# Case Study: A Nanobody Against a SpoU-Type Methyltransferase Domain

The target is a bacterial tRNA/rRNA methyltransferase SpoU type domain-containing protein.

Target sequence: MKKLSHSQIVTRQKANMKEPRLSFCVVLNNIRSLFNVGSIFRTADGAGIEKIWLCGITGYPPAADIAKTALGAQERVPWEYTASALDVIRKLKKKGYQIVALEQTTKSIPHHEFRPRNKVCLVIGHEITGVHDDVVDLCDAAIEIEMMGVKNSLNVAVAFGIAAYHIRHCLLKI

Starting binder, a nanobody (VHH) numbered sequentially along its chain: QVQLVESGGGLVQAGGSLRLSCAASGSISNAETAGWYRQAPGKQRELVAAINIFGIIYYADSVKGRFTLSRDNAKNTVYLQMNSLKPEDTAVYYCNVGRGVDYWGQGTQVTVSS

The two are predicted to dock like this:
Amino acid sequence: MKKLSHSQIVTRQKANMKEPRLSFCVVLNNIRSLFNVGSIFRTADGAGIEKIWLCGITGYPPAADIAKTALGAQERVPWEYTASALDVIRKLKKKGYQIVALEQTTKSIPHHEFRPRNKVCLVIGHEITGVHDDVVDLCDAAIEIEMMGVKNSLNVAVAFGIAAYHIRHCLLKI
Amino acid sequence: QVQLVESGGGLVQAGGSLRLSCAASGSISNAETAGWYRQAPGKQRELVAAINIFGIIYYADSVKGRFTLSRDNAKNTVYLQMNSLKPEDTAVYYCNVGRGVDYWGQGTQVTVSS
Repeated sequence: MKKLSHSQIVTRQKANMKEPRLSFCVVLNNIRSLFNVGSIFRTADGAGIEKIWLCGITGYPPAADIAKTALGAQERVPWEYTASALDVIRKLKKKGYQIVALEQTTKSIPHHEFRPRNKVCLVIGHEITGVHDDVVDLCDAAIEIEMMGVKNSLNVAVAFGIAAYHIRHCLLKI
Repeated sequence: QVQLVESGGGLVQAGGSLRLSCAASGSISNAETAGWYRQAPGKQRELVAAINIFGIIYYADSVKGRFTLSRDNAKNTVYLQMNSLKPEDTAVYYCNVGRGVDYWGQGTQVTVSS
């Protein structure tokens, strides 16, 4: 087997870019690190996320540290800042979105067992304090990344990537 | 490298006030975030108030209208003015500054008696 050249990769991606974006958005509530915000933008571009909602203390473009990890994805993925994640979630529920927290809760299920409906909003919380209880209470489901070692959680951008690509895969089969 | 030193904690009766201070060993003017967290016994640490690089201030719903976050860049200090204190505000309060990585203070105890 041989590695694809850069030009071969770009050609394949142009074909992929003709596919419509999924009914799949994400809420970032109180993400502290601008590097994590940028990484999430890059992953969201790859996963075909339709929109990123940046809430609370979450920083937004333009910012140098976002650009360092987003590598231009912040110019392609639609986004909007709003102070209240709760208000965004309530609006999305009225539009028929299933609201899913990426959080360890008493009712969370492993991410790979989750089967989304046709419209999904994934909610990501603070790197240290997670998704606040009042936000979890509005969510229709909670999913977690199973931890098999000594650490009890992953970096938020990494966890997002795992969950988002699973949800993307499921939505493409519908 | 940033070192954070908290002060201003203590014992206070319900309805009272305290002012927490967090002095940083270096500039905080370009911090991604600066703010205060708290942890009560047997509970998870929670975000109380923080200011981001754009000057947007977040307050937890439980403290809105009672607590005021401020920052003095000339003194590299973050303040939390806590008014109308309640017994449920009893916790260890931690200062945090986000600048690429998280910097934490040692914590200062706040105890609100009924």

Every structure and every outcome described here was computed by a model; none was measured in a laboratory.

## F54I with Y58I

Both edits fell in CDR2 of the binder and replaced an aromatic ring with a branched aliphatic side chain. In the starting design, F54 packed against target residues G59 and Y60, while Y58 packed against target N30 and I57.

Basically, F54I with Y58I pushed predicted binding sharply downward, and the starting design remained the baseline. The model gave no reliable placement for either isoleucine, so no new contacts can be described. The loss of two aromatic surfaces probably mattered, but the pair was tried together and the damage cannot be divided between them.

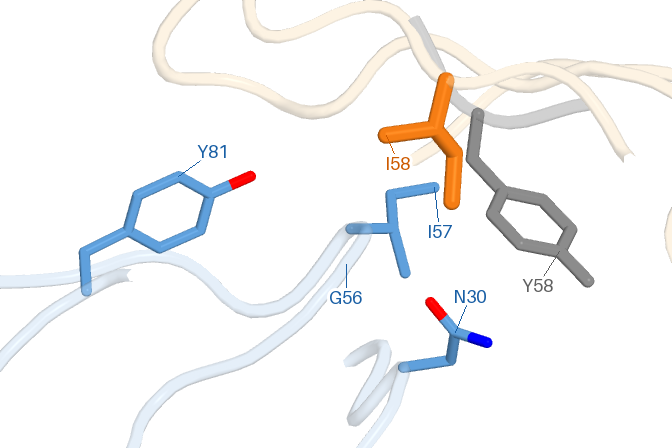
Y58I in close-up, with the old side chain gray, the new one orange and target residues N30, G56, I57 and Y81 blue. Only one of the repeated predictions is pictured each time, with dashes for its possible hydrogen bonds; the text goes by what most predictions agree on, which may be fewer bonds.

## T33N

This edit changed a CDR1 residue of the binder. T33 rested against the side chain of target R32. Asparagine is similar in size but carries an amide in place of threonine's hydroxyl and methyl groups.

The binder with T33N was predicted to bind the target less avidly than the baseline, which therefore stayed in place. In the modelled complex, N33 still packed against R32 and also hydrogen-bonded to that residue's backbone. A contact had been gained, yet the prediction was worse; the contacts do not explain this result.

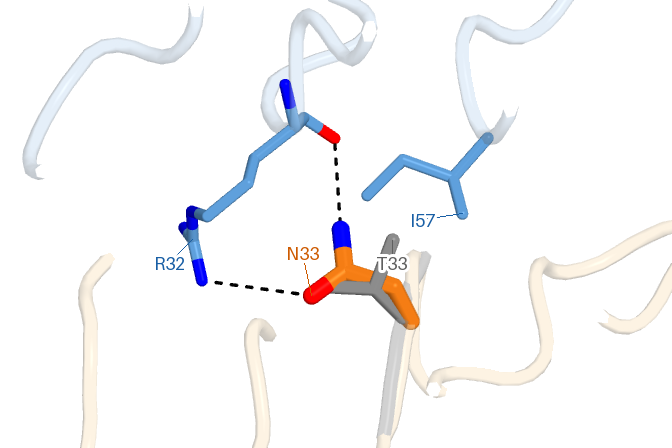
T33N in close-up beside target residues R32 and I57.

## G98F

Position 98 lies in CDR3 of the binder. G98, having no side chain, made only marginal contact with target R32. The edit placed a large aromatic ring there.

Entry note: the G98F variant of this binder was predicted to bind the target more tightly than the baseline, and it became the new baseline. F98 packed against target R32 and S33. Elsewhere, binder E32 lost its salt bridge with R32, and D102 kept its salt bridge with R32 but no longer packed against it. The likely reason for the gain is the added aromatic surface, which can lie against both the aliphatic part and the positive charge of an arginine.

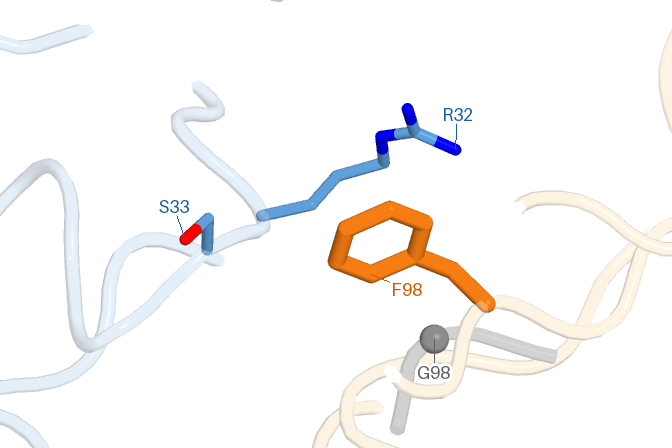
G98F in close-up beside target residues R32 and S33.

## I56F

In CDR2 of the binder, I56 packed against target Y60 and Y81. Phenylalanine kept the position hydrophobic but made it bulkier and aromatic.

Owing to I56F, the complex was predicted to weaken, and the G98F design was kept. The new ring packed against target G56, I57 and A83 instead of the two tyrosines. A plausible reading is that the larger side chain did not fit the space isoleucine had used.

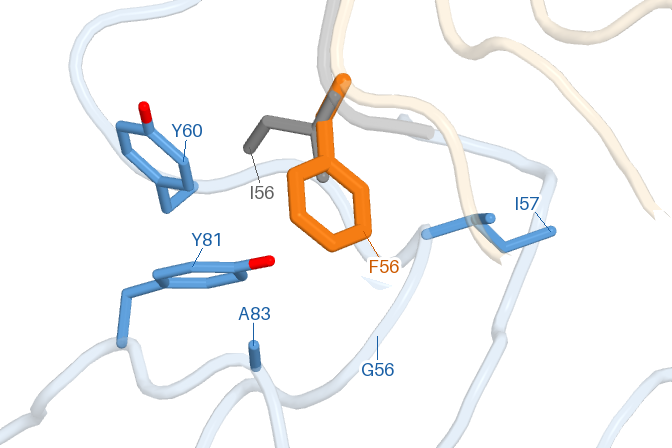
I56F in close-up beside target residues G56, I57, Y60, Y81 and A83.

## F98P

Here the CDR3 phenylalanine that packed against target R32 and S33 was replaced by proline, which is smaller, rigid and not aromatic.

Mutant F98P; predicted target binding strongly diminished. The baseline was unchanged. P98 still touched R32 and S33, and there were gains elsewhere: binder T33 hydrogen-bonded to the backbone of R32, Y37 packed against target I128, and I53 against L34. Binder Y58 lost its packing on N30, and D61 was no longer close to the like-charged D134. The loss of the aromatic ring is the simplest explanation, since the number of neighbours alone would not have predicted so large a fall.

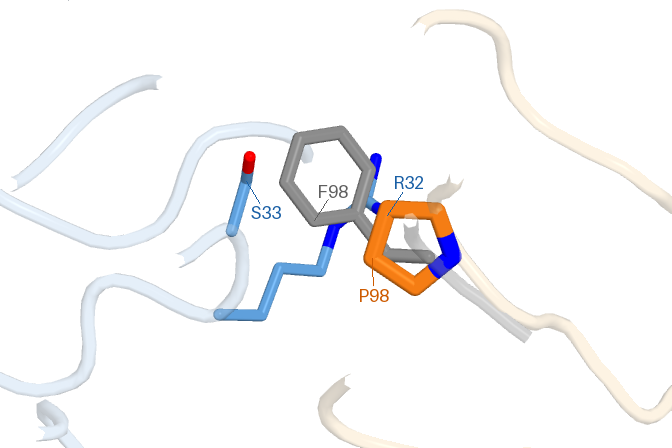
F98P in close-up beside target residues R32 and S33, with the old binder laid onto the new pose.

## E32Q

E32, in CDR1 of the binder, hydrogen-bonded to the backbone of target L34 and sat close to D65, a residue of the same negative charge. Glutamine has nearly the same shape but no charge.

Variant E32Q, predicted target affinity versus the baseline: similar. The baseline stayed as it was. Q32 kept the hydrogen bond to the backbone of L34. The negative charge was probably of little net value here, because E32 had no salt bridge in this baseline and faced an acidic neighbour.

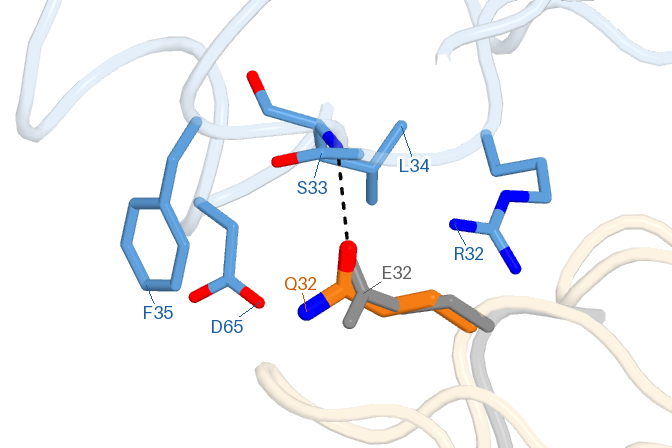
E32Q in close-up beside target residues R32, S33, L34, F35 and D65.

## I53E with F98D

This mutant put an acid at two places in the binder. I53, in CDR2, only grazed target L34; F98, in CDR3, packed against R32 and S33.

Basically, I53E with F98D pushed predicted binding far downward, and the baseline held. Neither acid had a dependable modelled position, so their contacts cannot be read. Losing the ring at position 98 may have contributed, but the effect of I53E was not isolated.

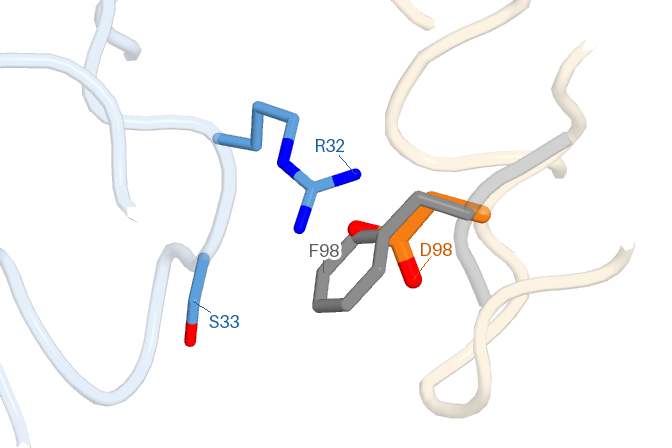
F98D in close-up beside target residues R32 and S33, with the variant laid onto the earlier design's pose.

## I53G with D102T

The first edit removed the side chain of I53, which made slight contact with target L34. The second replaced D102, a CDR3 residue whose negative charge formed a salt bridge with target R32, with the neutral threonine.

The binder with I53G and D102T was predicted to bind the target far less avidly than the baseline, which was retained. G53 had no lasting contact with the target, and T102 made a hydrogen bond to R32 in place of the salt bridge. Loss of the opposite charge facing an arginine is a reasonable suspect, though the two edits cannot be separated.

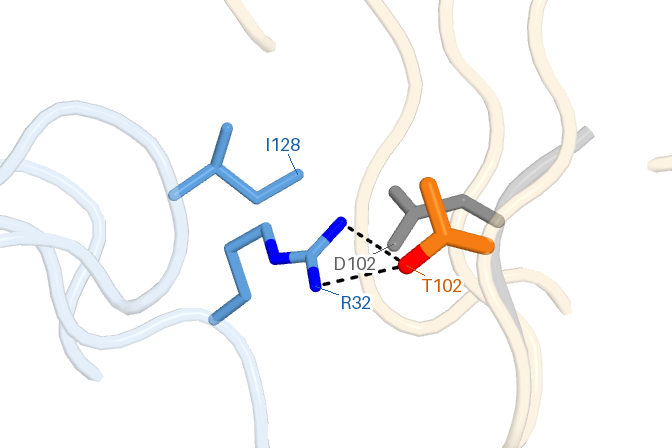
D102T in close-up beside target residues R32 and I128.

## F98E

Again the edit concerned F98, packed against target R32 and S33. Glutamate offered a negative charge near the arginine at the cost of the ring.

Entry note: the F98E variant of this binder was predicted to bind the target much less tightly than the baseline, and was not carried forward. E98 packed against R32 but no longer against S33. Binder N96 gained a hydrogen bond to R32, while A50 lost its packing on target I57. Opposite charge apparently did not make up for the missing aromatic surface.

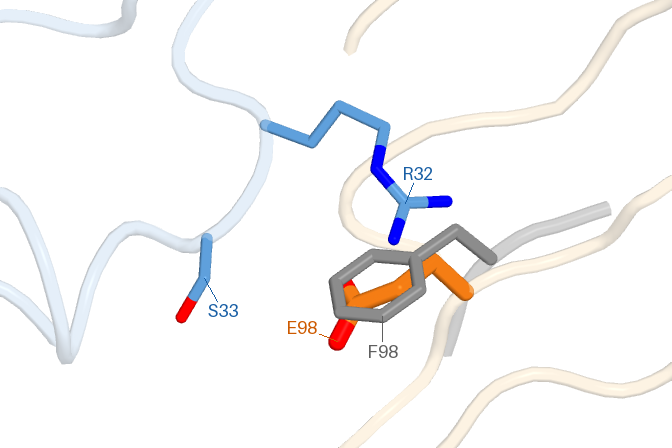
F98E in close-up beside target residues R32 and S33.

## I56T

I56 still packed against target Y60 and Y81 in the baseline. Threonine was a smaller, more polar replacement.

Owing to I56T, the complex was predicted to stay much as before, and the baseline did not change. T56 made only light contact with target G56, I57, Y60 and Y81, while binder N96 gained a hydrogen bond to R32. The hydrophobic bulk of isoleucine therefore seems not to have been essential at this position.

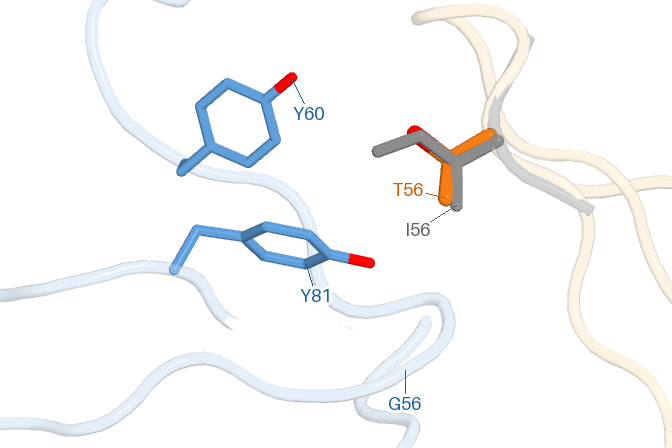
I56T in close-up beside target residues G56, Y60 and Y81.

## F98Q

Glutamine replaced F98, whose ring packed against target R32 and S33. It is polar and flexible, without charge or ring.

Mutant F98Q; predicted target binding diminished. The phenylalanine was kept. Q98 packed against R32 alone, and binder N96 hydrogen-bonded to the same arginine. The loss of aromatic surface is again the likeliest cause, and the additional hydrogen bond did not offset it.

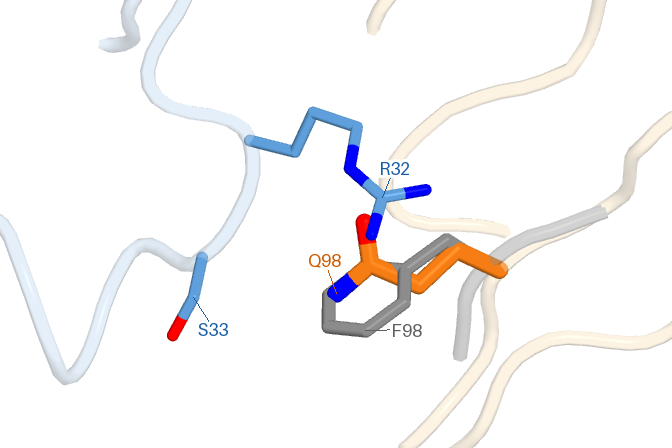
F98Q in close-up beside target residues R32 and S33.

## I56N

The edit exchanged I56, packed against target Y60 and Y81, for asparagine, a compact side chain that can hydrogen-bond.

Variant I56N, predicted target affinity versus the baseline: higher. This mutant became the new baseline, carrying F98 and N56. N56 hydrogen-bonded to target Y60 and kept its packing on Y81, although binder Y58 lost its contact with I57. A small polar group beside the tyrosines probably suited this spot better than a purely hydrophobic one.

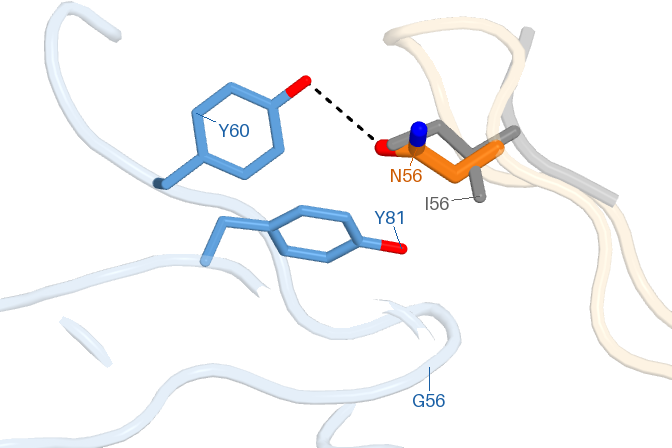
I56N in close-up beside target residues G56, Y60 and Y81.

## Y58R

Y58, in CDR2 of the binder, now packed against target N30. Arginine replaced its ring with a long, flexible, positively charged chain.

Basically, Y58R pushed predicted binding sharply downward, and the baseline was left alone. R58 still packed against N30, but contacts were lost around it: binder T33 with I57, Y37 with T129, and the hydrogen bond from N56 to Y60. The exchange of a tyrosine ring for a charged chain probably disturbed the neighbouring interface.

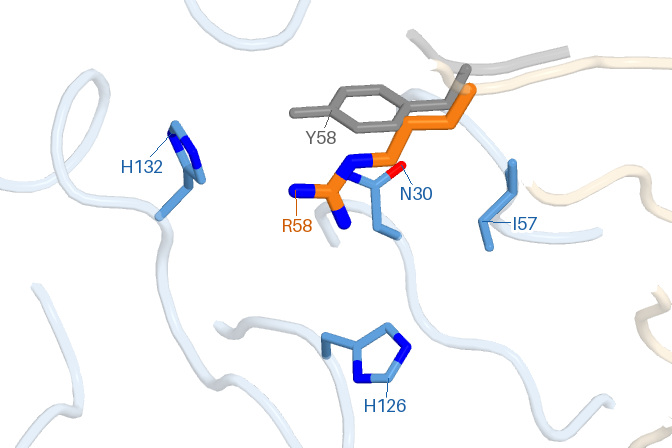
Y58R in close-up beside target residues N30, I57, H126 and H132.

## T33N with G100Y

T33 packed against target R32 and I57 in this baseline. G100, in CDR3, had no steady contact with the target. One edit brought asparagine back to position 33, and the other added a large aromatic side chain with a hydroxyl at position 100.

The binder with T33N and G100Y was predicted to bind the target more avidly than the baseline, and it became the new baseline. N33 hydrogen-bonded to the backbone of R32 and packed against R32 and I57. Y100 packed against target F35 and hydrogen-bonded to D65. The new tyrosine contacts plausibly helped, but G100Y was never tried alone, and T33N had fared worse by itself in the starting design.

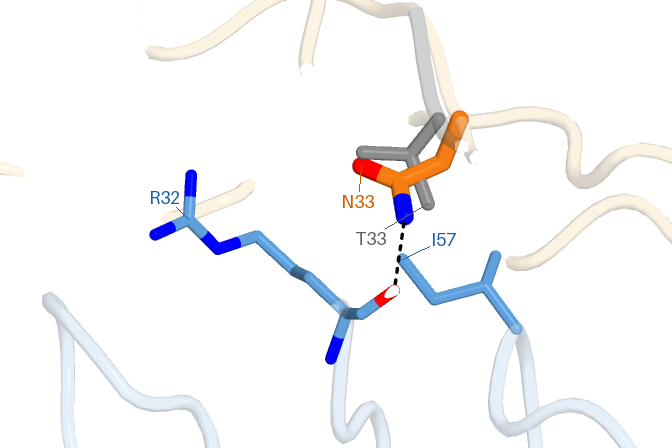
T33N in close-up beside target residues R32 and I57.

## Y58F with F98L

Y58 packed against target N30 and H132, and F98 against R32 and S33. The first edit removed only a hydroxyl; the second replaced an aromatic ring with an aliphatic side chain.

Entry note: the Y58F and F98L variant of this binder was predicted to bind the target much less tightly than the baseline, which was kept. Both new residues retained their predecessors' packing partners. Binder N96 gained a hydrogen bond to R32, but L47 lost its packing on N30 and Y100 its hydrogen bond to D65. Loss of the ring at 98 may have contributed; the share due to the missing hydroxyl is unknown.

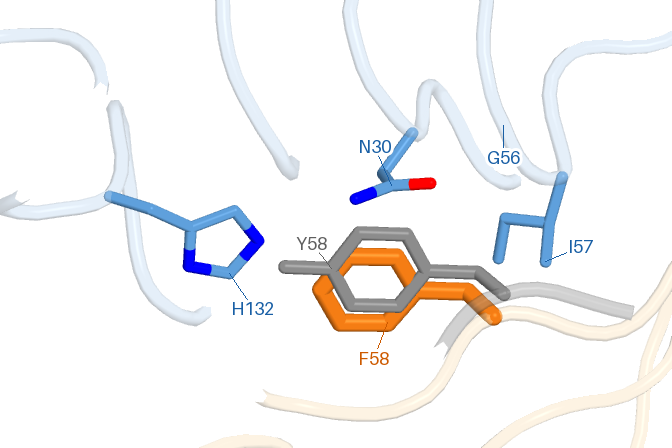
Y58F in close-up beside target residues N30, G56, I57 and H132.

## N56K

N56 hydrogen-bonded to target Y60 and packed against Y81. Lysine made the side chain longer and positively charged.

Owing to N56K, the complex was predicted to weaken, so N56 stayed. K56 packed against target I57, Y60 and Y81 but lost the hydrogen bond to Y60. Binder Y37 gained packing on I128 and Y58 a hydrogen bond to H132, while N33 lost its hydrogen bond to the R32 backbone and its packing on I57, and L47 its packing on N30. The longer, charged chain was probably a poorer match than compact asparagine.

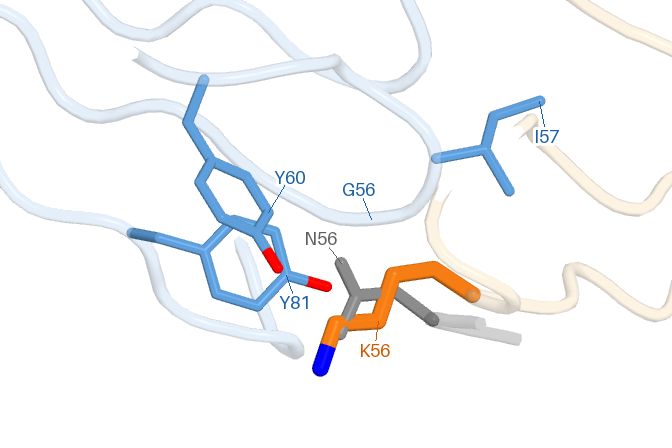
N56K in close-up beside target residues G56, I57, Y60 and Y81.

## The best design

The overall best was the T33N with G100Y mutant, which also carried G98F and I56N. It was predicted to bind far better than the starting design.

Final binder sequence: QVQLVESGGGLVQAGGSLRLSCAASGSISNAENAGWYRQAPGKQRELVAAINIFGNIYYADSVKGRFTLSRDNAKNTVYLQMNSLKPEDTAVYYCNVFRYVDYWGQGTQVTVSS

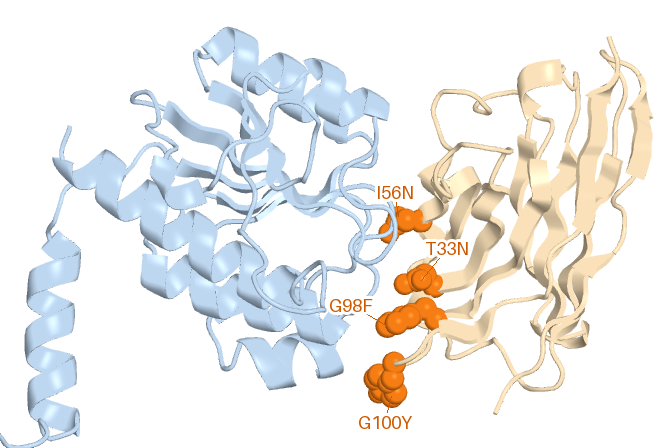
The whole final complex, with the target pale blue, the binder pale orange and the side chains that differ from the start shown as orange spheres.

## What this target wants from a binder

The predictions favor a binder that surrounds target R32 with complementary side chains. Position 98 gives the clearest lesson: phenylalanine was preferred to glycine, proline, glutamate and glutamine in single edits, and the paired edits to aspartate and leucine also fared badly. An aromatic ring belongs there, and an acid is no substitute. D102 supplies the negative charge facing R32 and is best kept, though its replacement was tested only alongside I53G.

At position 56, near target Y60 and Y81, a compact polar residue is favored. Asparagine did best, threonine matched isoleucine, and the bulkier phenylalanine and longer lysine did worse. At position 58, tyrosine is the safe choice: arginine was strongly disfavored, while isoleucine and phenylalanine failed only in company with other edits. F54 packs on G59 and Y60 and merits the same caution.

Tyrosine at position 100 is promising for its contacts with F35 and D65, but its benefit is entangled with that of N33, which should not be assumed to help in every background. At position 32, glutamate and glutamine were interchangeable in the one background tested, so a hydrogen-bonding side chain seems to matter more than charge.

Y37, A50, N52 and W104 also line the modelled interface. They were never varied, so keeping them is a precaution, not a tested rule.